# Mutating a minibinder against a Cuscuta campestris syntaxin-domain protein

The target is the syntaxin N-terminal domain-containing protein from Cuscuta campestris.

Target sequence: MDRSAIERELAQLGQQLEREMQLLDQLGEAPRDVYARPEFGGWESVEAQGAFIDCCIRVTRLNRRMRELHRQLVHSRL

Starting binder sequence: PLKILLRFLRFNQKMQKRLGKKLKEWKKIVKELKKEDPGNEELVKEIEKFEEVDKEIEENEKYIEELIKKLEEEEEEEEEEEEEEEEEEKKK

Backbone model:
């Protein structure tokens, strides 16, 4: 993968990361009582919880890919 | 260019710190729920997922910090070389 292709992929991943972080901000504001409502088994908002951790996983995968690409750019520079 | 790489790396670092902070807040809530329902295997699995994500965040933060440090040292060296060239030209 050449330098220009790496830089283009990093830009695309950065935009995707920004969208995921916006979603995470929305999900991260879910009320604590969503988890703490025992009348619903403590899991009534399984959709919100699943969406939150799935988003976290996607963000870590994006960062891992971006880290690898950054490593390639730094290595080729040095 | 070096400044563009640094800006990009600092953006990644900021995002990782934000993720880590939010994850810790949610993990604390889930652990409180586990104390109320210790036999709930779904809560145990959830805590394990949060801990795996925490490890990846820490690894990414370390690596990004090392890259930023290395590029900042390169930037300082470039500035010092420019000052030396300007000083030599004034002497002529």
């Amino acid at each position: 993968m050449d330098r220009s292709a790496i830089e283009r992929e990093l830009a695309q991943l950065g935009q995707q990361l920004e969208r995921e972080m916006q979603l995470l901000d929305q999900l991260g504001e879910a009320p604590r009582d969503v988890y703490a409502r025992p009348e619903f088994g403590g899991w009534e908002s399984v959709e919100a919880q699943g969406a939150f951790i799935d988003c976290c996983i996607r963000v870590t995968r994006l960062n891992r890919r971006m880290r690898e690409l950054h490593r390639q750019l730094v290595h080729s520079r040095l | 260019p070096l400044k563009i790489l640094l800006r990009f790396l600092r953006f990644n670092q900021k995002m990782q710190k934000r993720l880590g902070k939010k994850l810790k807040e949610w993990k604390k809530i889930v652990k409180e729920l586990k104390k109320e329902d210790p036999g709930n295997e779904e809560l145990v699995k959830e805590i394990e997922k949060f801990e795996e994500v925490d490890k990846e965040i820490e690894e990414n933060e370390k690596y990004i910090e090392e890259l930023i440090k290395k590029l900042e040292e390169e930037e300082e060296e470039e500035e010092e070389e420019e000052e030396e060239e300007e000083e030599e030209e004034k002497k002529k």

All structures and binding effects described here are computed predictions, not experimental measurements.

1. The first variant has tryptophan in place of Asn12 and phenylalanine in place of Leu19, both in the binder's first helix. Against the target, it is predicted to perform far better than the starting design. Asn12 touched the target's Met66 and hydrogen-bonded to His70, whereas the broad tryptophan ring lies against Asn63, Met66, Arg67 and His70 and hydrogen-bonds to Asn63. Phe19 keeps the leucine's contacts with the target's Leu24, Cys56 and Val59 and adds Met21. Burying more surface probably helps, though the two mutations cannot be credited separately. This variant becomes the working design.

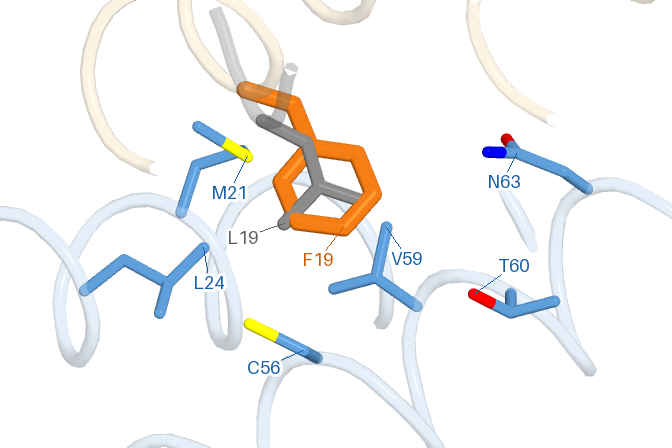
Phenylalanine in place of Leu19 near the target's Met21, Leu24, Cys56 and Val59, with the old side chain gray, the new one orange and target residues blue. Here and below, any dashes link polar atoms that lie close in one sampled model; the discussion ignores those that don't recur across predictions.

2. With glutamine in place of Trp12 and serine in place of Lys22 in the first helix, plus arginine in place of Asn60 and glutamate in place of Tyr63 in the second, the modelled complex seems far more loosely bound. The binder cannot be placed reliably, so the new contacts are unknown. Removing the tryptophan, the lysine beside the target's Asp25 and the tyrosine against its Arg67 may all contribute, as may putting a positive charge near Arg67. The working design stays.

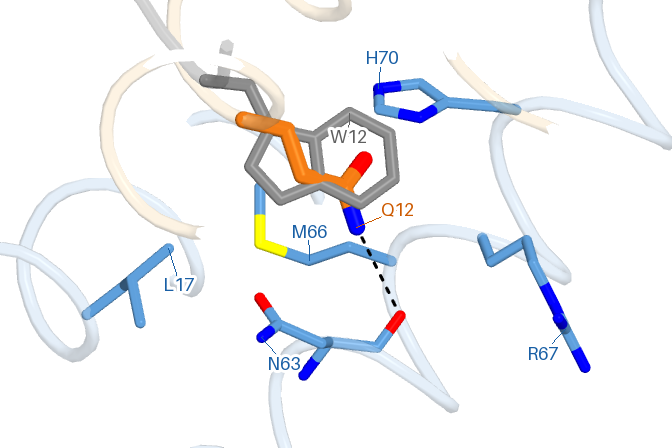
Glutamine in place of Trp12, shown with the target's Leu17, Asn63, Met66, Arg67 and His70.

3. Honestly, the variant with glutamine in place of Lys62, in the second helix, looks like a wash in the prediction. Neither side chain makes lasting contact with the target, so removing this charge has little to act on. The mutation is not kept.

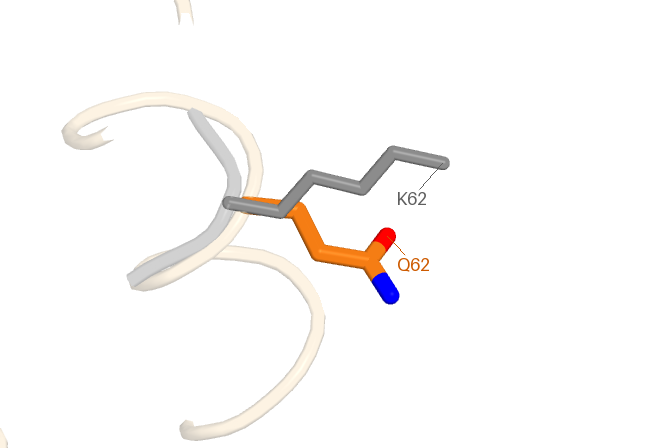
Glutamine in place of Lys62, with no target residue near enough to draw.

4. Aspartate in place of Glu56, in the second helix, is a predicted affinity-neutral change. The glutamate formed a salt bridge with the target's Arg64; the shorter aspartate keeps it, pairs with Arg67 too and touches Thr60. Either acid seems to suit this positively charged patch, and the extra contacts bring no clear benefit. Glu56 stays for now.

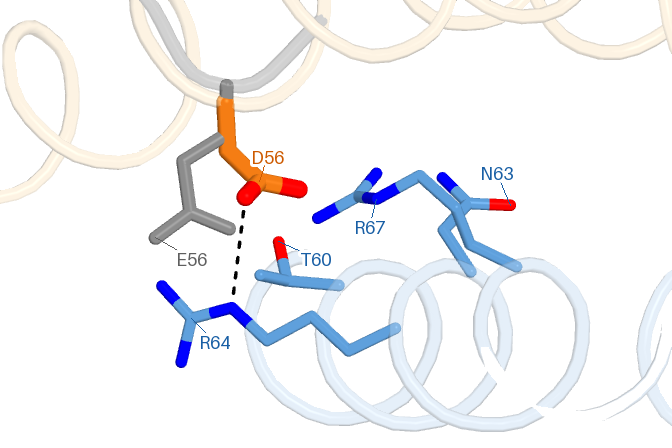
Aspartate in place of Glu56, shown with the target's Thr60, Asn63, Arg64 and Arg67.

5. With lysine in place of Arg18, in the first helix, the binder's computed hold on the target is essentially unchanged. Lysine still rests against the target's Met21 but lacks the arginine's salt bridge to Asp25. That bridge appears dispensable here, perhaps because exposed ion pairs compete with water. The working design keeps Arg18.

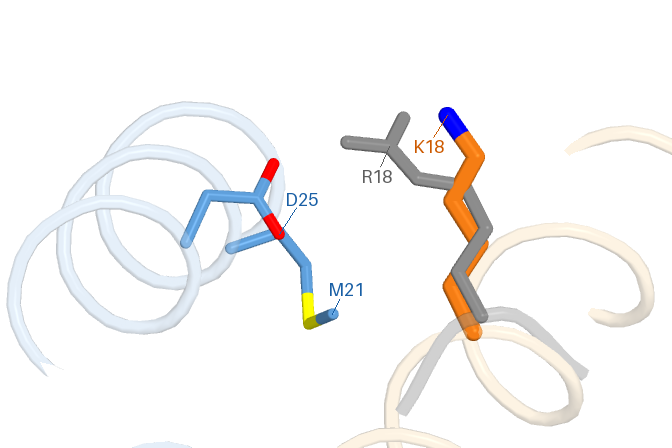
Lysine in place of Arg18, shown with the target's Met21 and Asp25.

6. The variant with threonine in place of Asn60, in the second helix, is predicted to perform better than the working design. The asparagine only grazed the target's Asn63 and Arg67, while threonine sits against Asn63 and hydrogen-bonds to Arg67. Elsewhere, the binder's Phe8, Phe19 and Val53 gain contacts with the target's Gly14, Thr60 and Cys56, respectively. A compact side chain with both a methyl and a hydroxyl may let the helices settle closer. The mutation is carried forward.

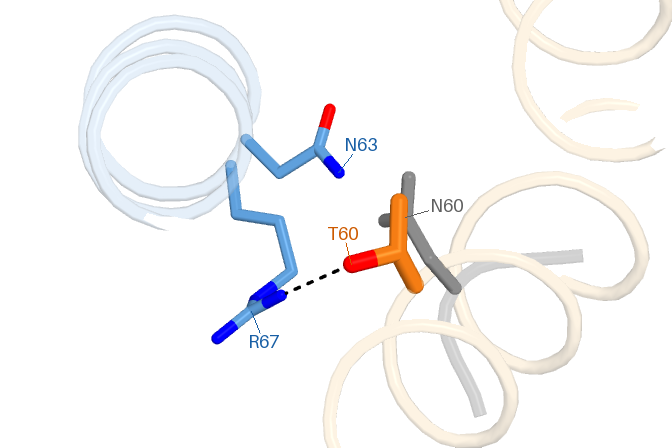
Threonine in place of Asn60, shown with the target's Asn63 and Arg67.

7. With leucine in place of Phe11 in the first helix and glutamine in place of Glu56 in the second, the modelled complex seems more loosely bound. Phe11 only brushed the target's Gly14 and Glu18, and leucine makes no lasting contact. Gln56 still touches the target's Thr60 but, being uncharged, gives up the salt bridges to Arg64 and Arg67. Lost charge pairing is the likelier cause, although it is not tested alone. Both mutations are dropped.

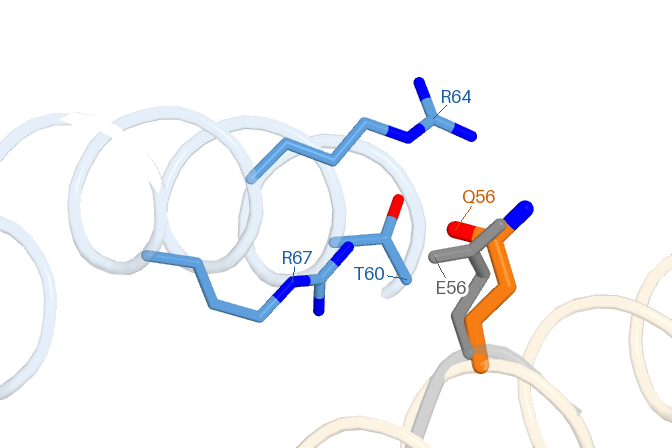
Glutamine in place of Glu56, shown with the target's Thr60, Arg64 and Arg67.

8. The next variant has tyrosine in place of Arg18 and methionine in place of Leu23 in the first helix, with histidine in place of Leu43 and phenylalanine in place of Glu59 in the second. As computed, it looks like a step backward. Tyr18 trades the salt bridge with the target's Asp25 for a hydrogen bond and leaves Met21. Met23 skims the target's Phe52 and Cys56 as leucine did, His43 loses a faint contact with Gln49, and Phe59 leans on Arg67, which the glutamate hardly reached. Since Lys18 managed without the salt bridge, lost packing may matter more, but no single cause stands out. Nothing is kept.

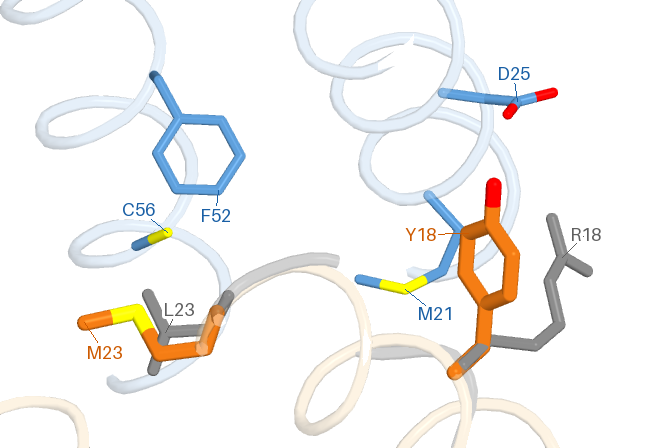
Tyrosine in place of Arg18 and methionine in place of Leu23, shown with the target's Met21, Asp25, Phe52 and Cys56.

9. For the binder in complex with the target, glutamine in place of Glu41 is predicted to be affinity-neutral. This second-helix position has no persistent target contact with either residue, which probably explains why its charge matters little. The working design is unchanged.

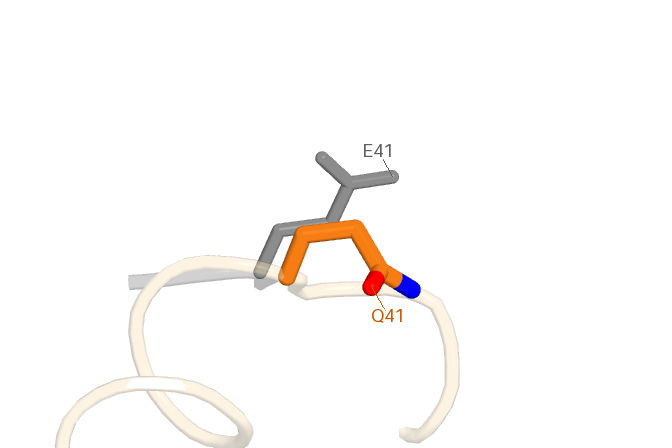
Glutamine in place of Glu41, with no target residue within drawing range.

10. With valine in place of Phe19 in the first helix and aspartate in place of Glu56 in the second, the predicted hold on the target stays about the same. Valine keeps the target's Met21 and Leu24 but no longer reaches Cys56, Val59 or Thr60. Asp56 retains the Arg67 salt bridge, loses the one to Arg64 and hydrogen-bonds to the target's Asn63. In this combination, at least, a small hydrophobic residue seems sufficient at position 19. Neither mutation is adopted.

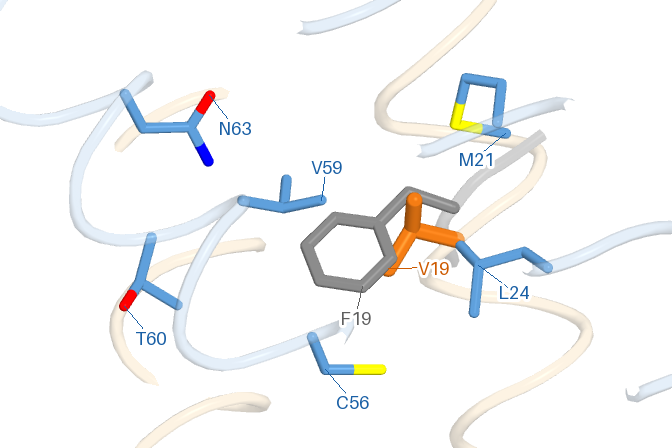
Valine in place of Phe19, shown with the target's Met21, Leu24, Cys56, Val59 and Thr60.

11. The variant with glutamate in place of Lys22 in the first helix and aspartate in place of Glu56 in the second is predicted to perform worse than the working design. Lys22 formed a salt bridge with the target's Asp25 and touched Phe52; glutamate instead puts a negative charge beside Asp25. Asp56 preserves both arginine salt bridges and was neutral on its own earlier, so repulsion at position 22 is the probable cause. The variant is set aside.

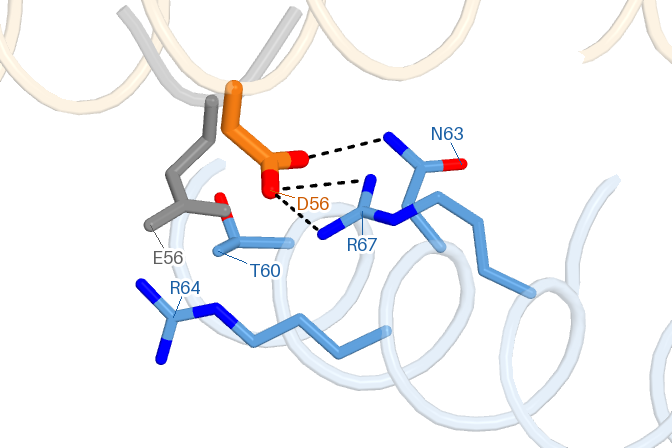
Aspartate in place of Glu56, drawn among the target's Thr60, Asn63, Arg64 and Arg67.

12. With phenylalanine in place of Tyr63, in the second helix, the modelled complex seems more tightly bound. The ring still lies against the target's Arg67, His70 and Arg71, but the hydrogen bond to the Arg71 backbone is gone, and the binder's Glu59 now touches Arg67. The ring appears to be the useful part: a partly buried hydroxyl can cost more in lost hydration than its bond repays. Phe63 joins the working design.

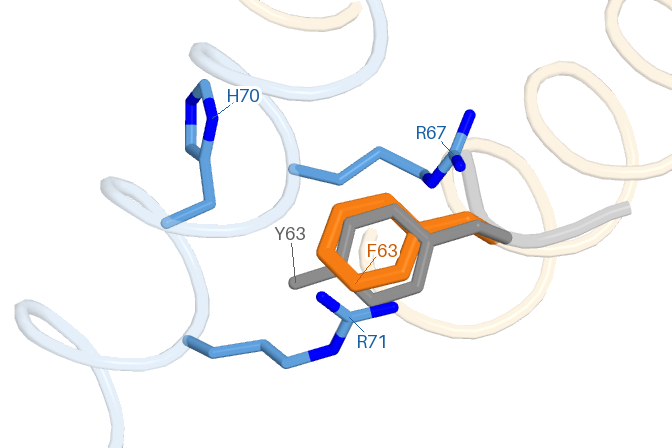
Phenylalanine in place of Tyr63, shown with the target's Arg67, His70 and Arg71.

13. This variant has histidine in place of Lys22, alanine in place of Trp26 and serine in place of Val30 in the first helix, and asparagine in place of Glu42 in the second. In the prediction, it looks like an improvement. His22 replaces the salt bridge to the target's Asp25 with a hydrogen bond and also touches Leu24. Trp26 lay against the target's Leu27, Gly28, Ala48, Gln49 and Phe52; alanine keeps only Phe52 but makes a backbone hydrogen bond with Arg32. Ser30 and Asn42, at previously idle positions, hydrogen-bond to the target's Arg32 and Gln49, respectively. The binder's Leu33 and Asn40 also gain contacts with the target's loop, suggesting that less bulk lets it approach. All four mutations are carried forward, with the credit shared.

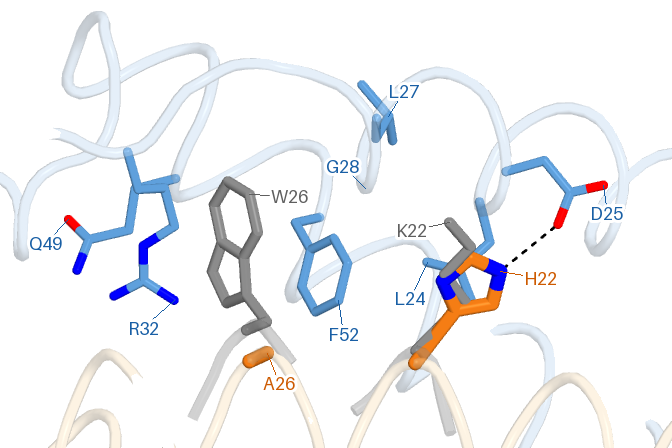
Alanine in place of Trp26 and histidine in place of Lys22, shown with the target's Leu24, Asp25, Arg32, Gln49 and Phe52.

14. Glycine in place of Asn40, in the binder's loop, comes with glutamate in place of Leu43, glutamine in place of Glu74 and serine in place of Glu78 in the second helix. Together they are a predicted affinity-reducing change. None of the new residues holds a target contact. Gone are Asn40's hydrogen bond to the target's Pro38 backbone, Leu43's packing with Gly41, Glu74's salt bridge to Arg77 and Glu78's faint touch there. Asn42 also loses the target's Gln49. Several small losses probably add up, and the working design stays.

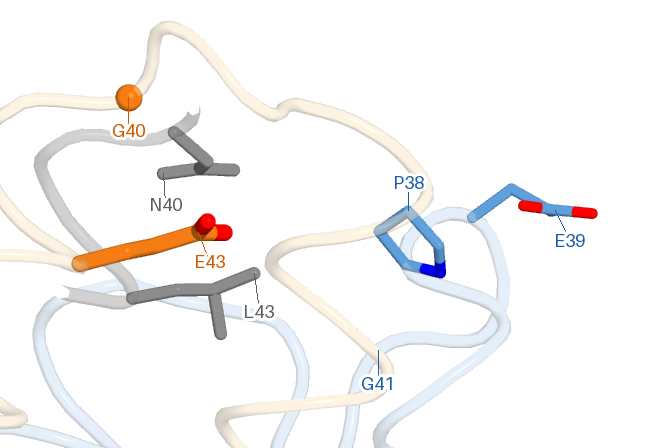
Glycine in place of Asn40 and glutamate in place of Leu43, shown with the target's Pro38, Glu39 and Gly41.

15. With arginine in place of His22 and alanine in place of Glu36 in the first helix, serine in place of Asn40 in the loop, and asparagine in place of Thr60 in the second helix, the computed hold on the target is about unchanged. Arg22 forms salt bridges with the target's Asp25 and Glu29, where histidine offered a hydrogen bond to Asp25. Ala36 and Ser40 lose contact with the target's Tyr35 and Pro38. Asn60 now hydrogen-bonds to the target's Asn63 as well as Arg67, so threonine's earlier advantage may depend on context. Gains and losses may cancel, and nothing is adopted.

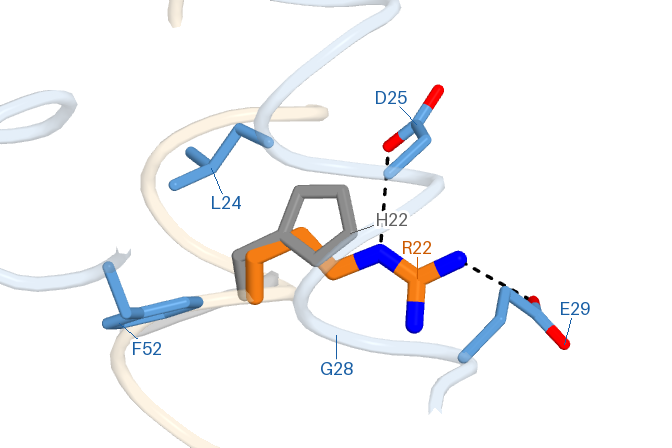
Arginine in place of His22, shown with the target's Leu24, Asp25, Glu29 and Phe52.

16. The next variant has isoleucine in place of Leu9 and valine in place of Ala26 in the first helix, with lysine in place of Glu59 and tyrosine in place of Glu74 in the second. It is predicted to perform on par with the working design. Ile9 keeps the contact with the target's His70, while Val26 keeps Phe52 and swaps the Arg32 bond for packing with Trp43. Positions 59 and 74 lose their salt bridges to the target's Arg67 and Arg77. Either these bridges matter little or new packing offsets them. The working design remains.

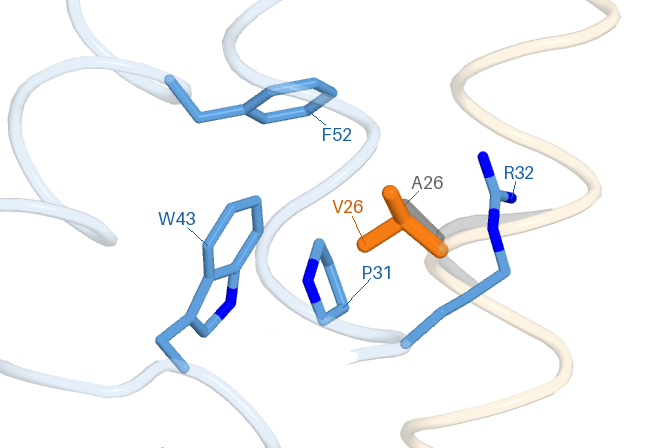
Valine in place of Ala26, shown with the target's Pro31, Arg32, Trp43 and Phe52.

17. With tyrosine in place of Phe8, aspartate in place of Gln16 and asparagine in place of Ser30 in the first helix, plus alanine in place of Glu56 in the second, the modelled complex seems more loosely bound. Phe8 nestled among the target's Leu10, Gly14, Met66 and His70; tyrosine keeps only His70, perhaps because its hydroxyl suits that nonpolar site poorly. Asp16 loses the hydrogen bond to the target's Asn63, while Asn30 preserves the one to Arg32. Ala56 cannot pair with Arg64 or Arg67. Any of these losses could be responsible, and none of the mutations is kept.

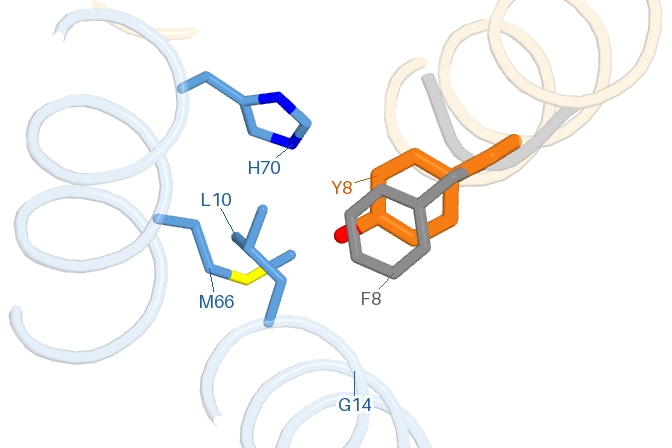
Tyrosine in place of Phe8, shown with the target's Leu10, Gly14, Met66 and His70.

18. The variant with glutamine in place of Leu9 and glutamate in place of Ser30, both in the first helix, looks like a large step backward in the prediction. Gln9 abandons the leucine's contact with the target's His70. Glu30 loses the Arg32 hydrogen bond and merely grazes Trp43, even though an acid might be expected to pair with arginine. The binder shifts on the target, and its Phe8 leaves Leu10 and Gly14. A nonpolar residue at 9 and a short one at 30 may help seat the helix, though their effects are not separated. The variant is dropped.

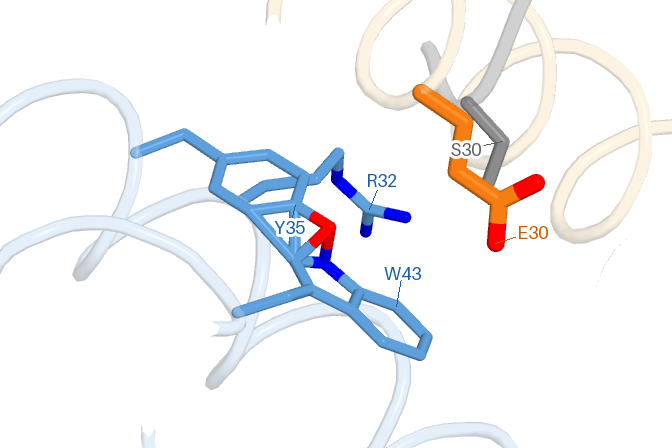
Glutamate in place of Ser30, shown with the target's Arg32, Tyr35 and Trp43.

19. Asparagine in place of Gln16, alanine in place of Leu33 and leucine in place of Glu36 in the first helix come with aspartate in place of Glu56 in the second. Together they are a predicted affinity-enhancing change. Asn16 keeps the hydrogen bond to the target's Asn63, Ala33 still touches Val34 and Gly41, and Asp56 retains both arginine salt bridges. Leu36 adds the target's Val34 to the glutamate's contact with Tyr35, and the binder's Phe50 regains Ile53. A better nonpolar fit against the target's loop is plausible, but no mutation can be singled out. All four are kept.

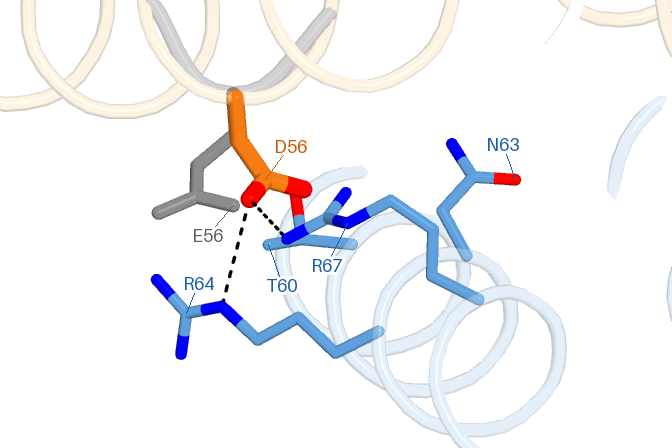
Aspartate in place of Glu56, beside the target's Thr60, Asn63, Arg64 and Arg67.

This last variant is the best overall. It combines the mutations of variants 1, 6, 12, 13 and 19, has a confidently modelled interface and is predicted to bind far better than the starting design.

Final binder sequence: PLKILLRFLRFWQKMNKRFGKHLKEAKKISKEAKKLDPGNENLVKEIEKFEEVDKDIEETEKFIEELIKKLEEEEEEEEEEEEEEEEEEKKK

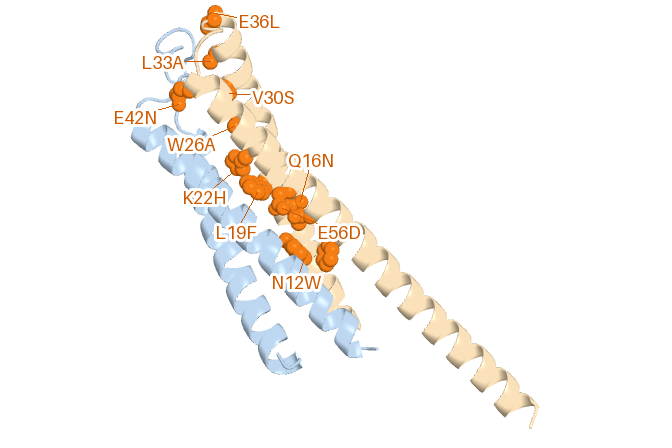
The whole final complex, with the target pale blue, the binder pale orange and side chains that differ from the start as orange spheres.

For this target, the predictions favor a nonpolar face along the binder's first helix: phenylalanine at 8, leucine or isoleucine at 9 and tryptophan at 12 around the target's Met66 and His70, then a hydrophobic residue at 19 against Met21 and Leu24. Position 16 suits an amide that reaches the target's Asn63, and position 22 a hydrogen-bond donor or positive charge for Asp25. Toward the target's loop, they favor small residues at 26, 30 and 33, with leucine at 36. On the second helix, they favor either acid at 56 for the target's Arg64 and Arg67, threonine at 60, and phenylalanine over tyrosine at 63.

The predictions argue against an acid at binder position 22, an uncharged residue at 56, polar replacements at 8, 9 or 12, glutamate at 30, and shedding several edge contacts at once. These warnings come from combined mutations, so they are less certain than the single-mutation gains at 60 and 63. Removing the charge at 41 or 62, away from the interface, is predicted to make little difference.